The target is a DUF7007 domain-containing protein from Oscillospiraceae: MNWNMILPPETSPWGSVQYCEKVASGIFSVSTASHGGIMVYSELSPLFLPTAWNCGFSFSGWRCFEEDCDAPIVIRELLDRGVLCAPHGMSRAEYEHTIDQSIQHHHPKYWNARVRHEVRVHAAIKRAEEKFR

The starting design is a 63-residue minibinder: MRSLEEARRFLKALLAELGSDEDVDYVVDTAKYRKENGITPGDAASSWAGKIYKYFNEELEEE

In silico complex, binder last:
Amino acid sequence: MNWNMILPPETSPWGSVQYCEKVASGIFSVSTASHGGIMVYSELSPLFLPTAWNCGFSFSGWRCFEEDCDAPIVIRELLDRGVLCAPHGMSRAEYEHTIDQSIQHHHPKYWNARVRHEVRVHAAIKRAEEKFR
Amino acid sequence: MRSLEEARRFLKALLAELGSDEDVDYVVDTAKYRKENGITPGDAASSWAGKIYKYFNEELEEE
């Protein structure tokens, strides 16, 4: 489980780190005095759709997703992989609606690619289950 | 009861249905990432990764 051994980033592209929280293995939410975002360890790139990864920018061994506009992409990728739950006090549907509205507005190209990918993968799984059962 | 051979047969069926090497890598990498994050089968019941994990967990986890 080498990715659980990845330490939080010591620096950020948004200034001095004031608060850092692990979101998932190798993925951290970072806050600075006036800004922040999500920092993804660069070796995690195979876990992201290329269209998602391309929406971030590189900084010192990390792929960075600016809060508000870009960070929701990371959240959607983690939700699709089943490694995140909705925040305390919010339903999954409400959380997904908020995240997905932002993505559709700011990153419609990613959103369309992600939808096609999710539909294709789920159809393949369903067909495999039918042949197995 | 699932066996290792049944898990292998499901994997072959799934790989045959996926249309590209990228989709195969996505499925494999997702299952590995879920395990490294401590996700158990059924924690994300609506997730395709959870369905795959469900088929393998009984056969592979307890070896």
């Amino acid at each position: 489980m080498n990715w659980n051994m990845i330490l939080p980033p010591e620096t950020s592209p948004w200034g001095s780190v004031q608060y850092c929280e692990k979101v998932a293995s190798g993925i951290f939410s970072v806050s600075t005095a006036s800004h922040g975002g999500i920092m993804v360890y660069s070796e995690l790139s195979p876990l992201f759709l290329p269209t998602a990864w391309n929406c971030g920018f590189s900084f010192s061994g990390w792929r960075c997703f600016e809060e508000d506009c870009d960070a929701p992409i990371v959240i959607r990728e983690l939700l699709d992989r089943g490694v995140l739950c909705a925040p305390h006090g919010m339903s999954r549907a409400e959380y997904e609606h908020t995240i997905d509205q932002s993505i559709q507005h700011h990153h419609p190209k990613y959103w369309n690619a992600r939808v096609r990918h999710e539909v294709r993968v789920h159809a393949a799984i369903k067909r495999a289950e039918e042949k197995f059962r | 009861m699932r066996s290792l051979e049944e898990a292998r047969r499901f994997l072959k069926a799934l790989l045959a249905e996926l249309g590209s090497d990228e989709d195969v890598d996505y499925v494999v990498d997702t299952a590995k990432y879920r395990k490294e994050n401590g996700i158990t089968p059924g924690d994300a019941a609506s997730s395709w990764a959870g369905k795959i994990y469900k088929y393998f967990n009984e056969e592979l986890e307890e070896e």

The site is mostly helical. Binder helix 1 lies along the target's last helix, from A124 to F132. Helix 2 reaches from target R120 past R81 to a patch around W3, S25 and L47, and helix 3 touches target I125. All structures and binding changes here are computed predictions, not experimental observations. Each trial makes replacements in the reference, the best design so far.

What happens with L18V, D23R and I52F, one in each binder helix? Predicted affinity decreases sharply. In the reference, L18 rests on target A124, D23 forms a salt bridge with target R120, and I52 has no lasting contact. The variant cannot be placed reliably. Arginine facing arginine suggests repulsion, although any of the replacements could contribute.

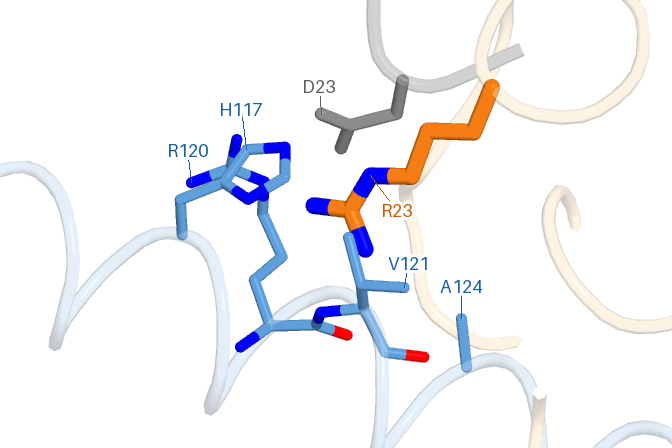
D23R is overlaid on the reference pose near target R120 and V121, with the old side chain gray, the new one orange and target residues blue. Dashes in these pictures mark polar contacts in a single prediction; only those that persist from model to model count as bonds in the text.

How does helix 1 take E17W and L18W? This design is expected to be a much weaker binder, and its position on the target is uncertain. Binder E17 normally pairs with target R127 and K131, which tryptophan cannot do by charge. Two large rings may also crowd the surface around target A124.

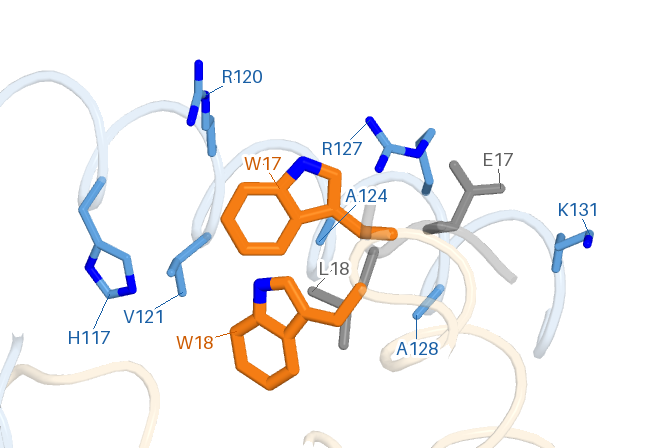
E17W and L18W appear with target A124, R127 and K131.

What about R34A and N37R in helix 2? The variant scores far below the reference. Binder R34 hydrogen-bonds to the target backbone at R81 and G82, while N37 bonds to target S25. No dependable pose emerges, but alanine has no side-chain donor, and arginine may be too long to stand in for asparagine.

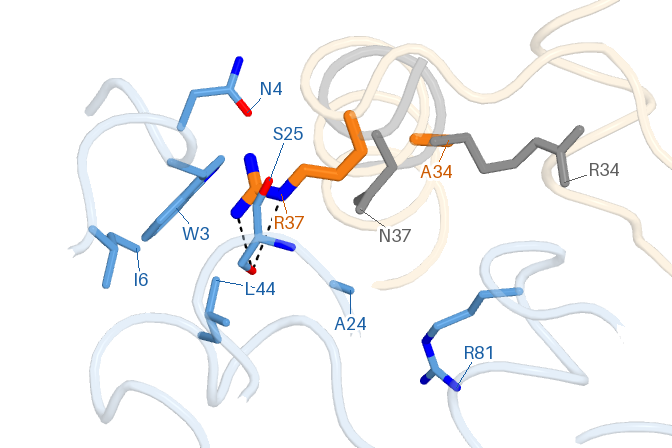
R34A and N37R are shown with target W3, S25 and R81.

Where do W48R and Y55Q, in helix 3, leave the design? Predicted affinity decreases. R48 keeps tryptophan's contact with target I125 and adds a salt bridge to E118 and a hydrogen bond to H122, while position 55 stays unengaged. However, binder Y26 loses its own bond to E118. The new polar contacts may not repay that loss and the cost of drawing a charge out of water.

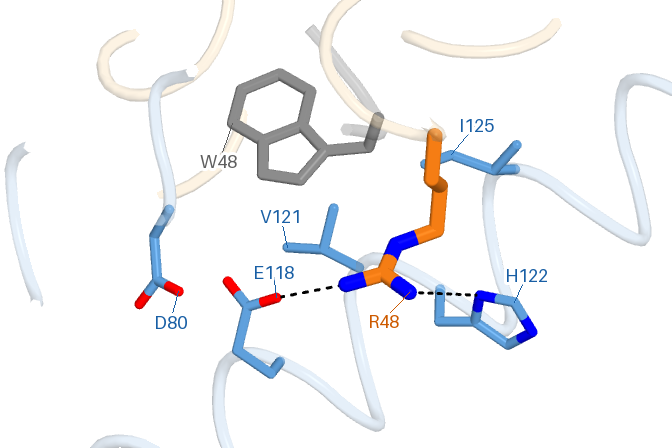
W48R is drawn with target E118, H122 and I125.

What follows from L18E in helix 1 with V27I and Y33F in helix 2? A weaker binder is expected, with no trustworthy pose. Binder Y33 sits among target W3, L47 and V83 and bonds to the S25 backbone, so losing its hydroxyl could matter. So could a charge where L18 meets target A124. Binder V27 only grazes the target to begin with.

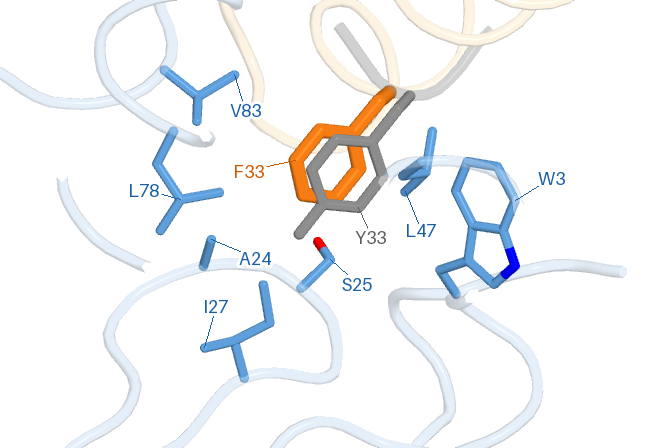
Y33F appears among target W3, S25, L47 and V83.

Suppose each helix changes, through A13L, Y26Q and W48A? Predicted affinity is essentially unchanged, and the reference stays. L13 reaches target K131 and F132, and A48 lies against V121 and H122, its backbone bonding to E118. Q26, though, gives up tyrosine's packing and its bond to target E118. Gains and losses plausibly cancel.

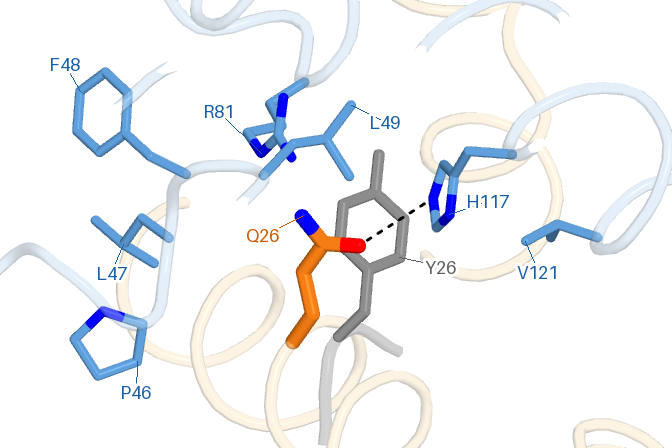
Y26Q is shown with target L47, R81, H117 and V121.

What comes of E17R in helix 1 and K51S in helix 3? The design scores below the reference. R17 still lies against target A124 and R127, but a positive charge now sits beside R127 and K131 where there were salt bridges. Since binder K51 only brushes target E129, the charge reversal is the likelier cause.

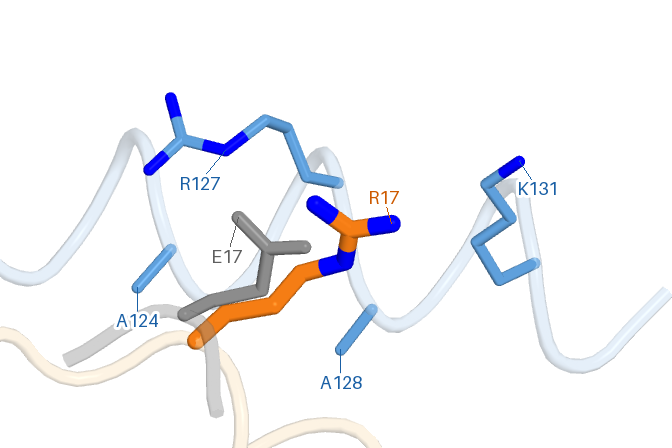
E17R is drawn beside target R127 and K131.

And E17K and R34E in the helices, with A44L in a loop? Predicted affinity decreases greatly, and the binder has no reliable placement. Lysine would face the positive target pair R127 and K131, while glutamate cannot donate the hydrogen bonds that R34 offers the target backbone. Binder A44 scarcely meets target G82, so leucine's part is unclear.

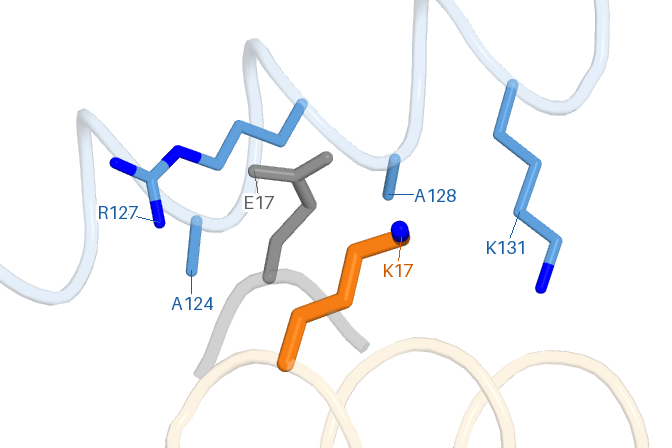
E17K appears with target A124, R127, A128 and K131.

How do A13L in helix 1, Y26R in helix 2 and the loop replacement A45P fare? This design is expected to be a stronger binder and becomes the reference. L13 keeps alanine's contact with target A128 and extends to K131 and F132. R26 lies along target L47 and L49 and bonds to H117, despite nearby positive R81 and R120. P45 makes no steady contact. Broader packing may explain the gain, but no replacement is tested alone.

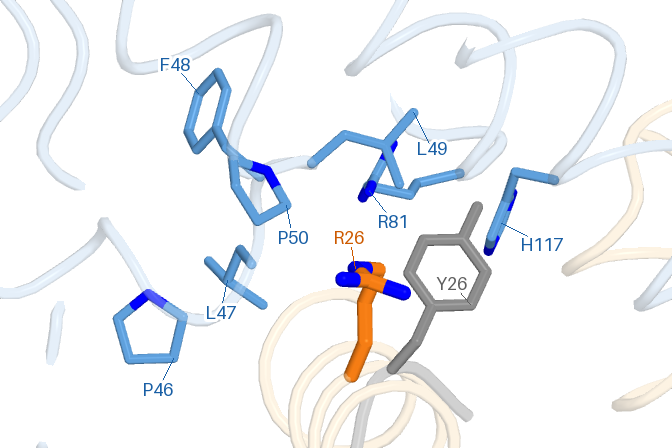
Y26R is shown with target L47, L49, R81 and H117.

What is the effect of F10I in helix 1 with D23K in helix 2? The variant scores far below the reference and cannot be positioned with confidence. Binder F10 spans target A128, E129 and F132, a surface isoleucine may cover poorly. Lysine at 23, like arginine earlier, would turn attraction to target R120 into repulsion.

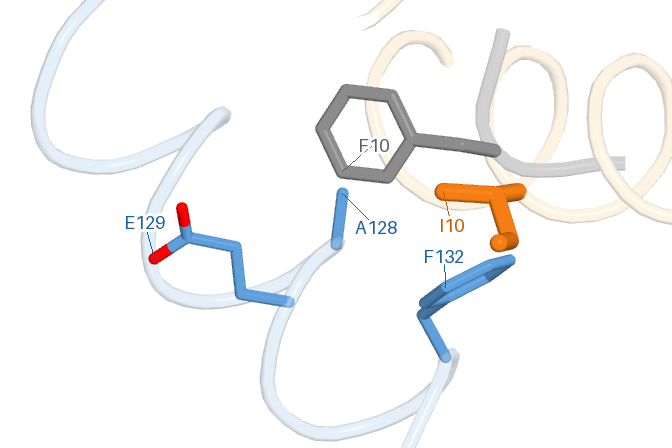
F10I is overlaid on the reference pose by target A128, E129 and F132.

What do S47A, I52D and K54R do, in and just before helix 3? Predicted affinity decreases. A47 loosens serine's contact with target D80, and D52 hardly reaches target I125, against which isoleucine packs. Position 54 has little contact either way. Aspartate is probably a poor partner for that hydrophobic spot, and binder R26 also loses its bond to target H117.

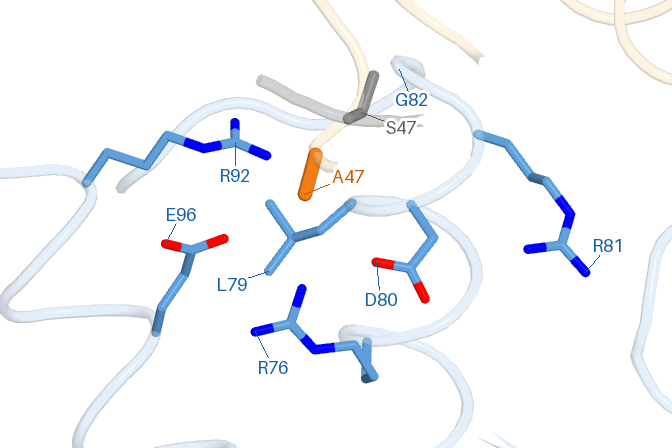
S47A is drawn near target D80, R81 and G82.

What if the helix 3 neighbours change together, as W48A and A49I? Predicted affinity increases, and both replacements enter the reference. By now W48 lies against target D80, R81, H117 and V121, and A49 against R81. Afterwards A48 sits on V121 and H122, I49 covers D80, R114, H117 and E118, and both bond to E118 through their backbones. Moving the bulk along by one position seems to let the helix's start approach this target glutamate.

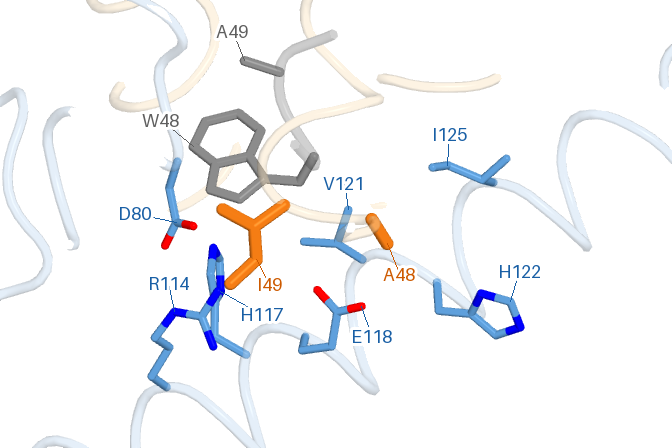
W48A and A49I appear with target D80, H117, E118 and H122.

How does the design respond to E6Y and R9V in helix 1, plus T30K in helix 2? It is expected to be a far weaker binder. Binder E6 and R9 both touch target F132, and T30 rests on target R81. Lysine could repel R81, and valine favors helices less than arginine, but without a credible pose these remain guesses.

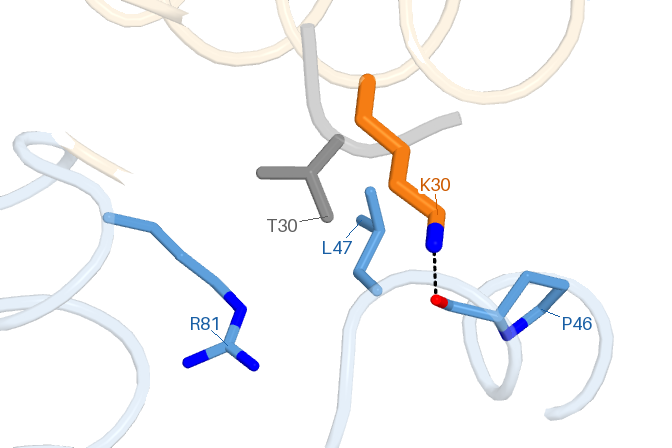
T30K is shown with target P46, L47 and R81.

What results from L14A in helix 1 and A48L in helix 3? Predicted affinity decreases steeply. L14 packs against target A124, I125 and A128, whereas alanine only skims A128. L48 touches target V121 and I125, but the backbone bonds from binder positions 48 and 49 to target E118 disappear. A gap at one position and crowding at the other could both contribute.

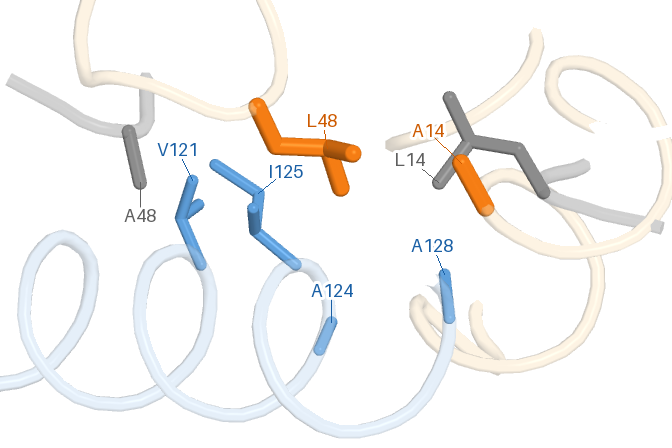
L14A and A48L appear by target V121, I125 and A128, with the old binder overlaid on the new pose.

Where do D29M and N37Q take helix 2? The design scores above the reference and replaces it. D29 hardly engages the target, while methionine settles against W3, L44, P46 and L47, a hydrophobic patch suited to a flexible nonpolar chain. Q37 keeps the bond to the target S25 backbone but loses the one to its side chain. Methionine's packing is a plausible explanation, though the two effects are not separated.

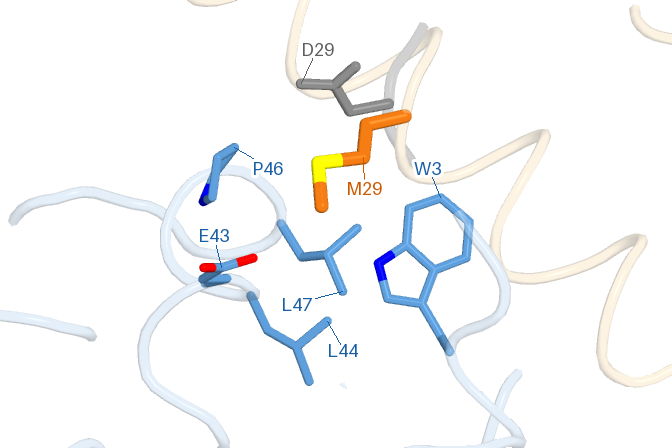
D29M is drawn with target W3, L44, P46 and L47.

What about D21E in helix 2, with S46D and E61S in loops? The variant scores about level with the reference, which is retained. None of these positions holds a steady target contact before or after, consistent with their lying outside the interface.

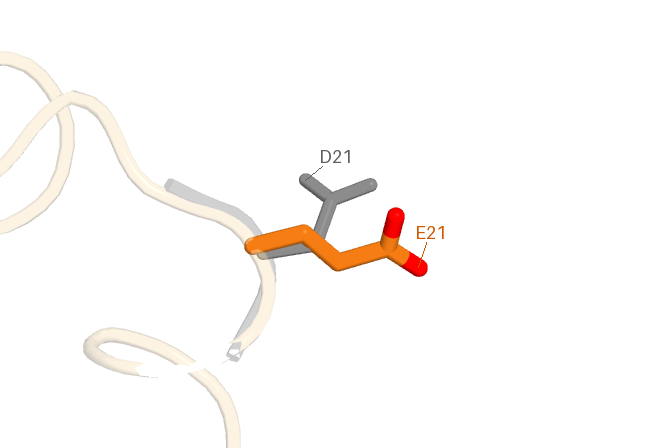
D21E is shown with no target residue near enough to draw.

The best design carries A13L, Y26R, D29M, N37Q, A45P, W48A and A49I, and is expected to be a far stronger binder than the start: MRSLEEARRFLKLLLAELGSDEDVDRVVMTAKYRKEQGITPGDAPSSAIGKIYKYFNEELEEE

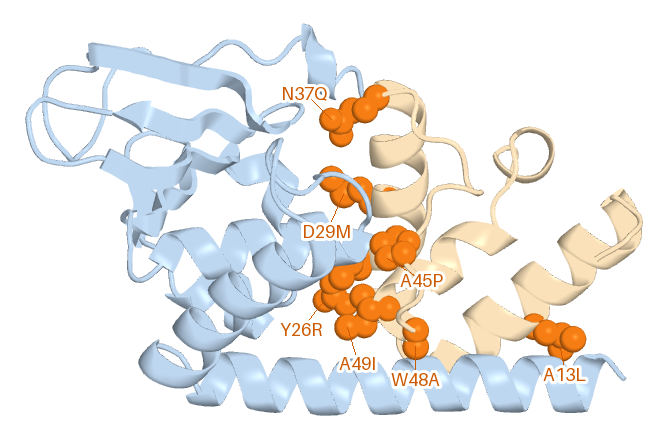
The whole complex shows the target in pale blue and the binder in pale orange, with side chains that differ from the start as orange spheres.

What, then, does this target want? Replacements come in groups, so each preference is an inference. On binder helix 1, the predictions favor substantial hydrophobic side chains at 10, 13 and 14, against target I125, A128 and F132. They favor acids at binder 17, facing target R127 and K131, and at 23, facing R120.

Along helix 2, they favor methionine at 29 and tyrosine at 33 on the target's W3 and L47 patch, with arginine at 34 and an amide at 37 bonding to the target backbone. Arginine is accommodated at 26, where its long chain can lie on target leucines. On helix 3, they favor small A48 beside hydrophobic I49, with both backbones reaching target E118.

The predicted choices to avoid are positive charge at binder 17, 23 or 30, an acid at 18, 34 or 52, paired tryptophans at 17 and 18, smaller side chains at 10 or 14, and renewed bulk at 48 once isoleucine occupies 49.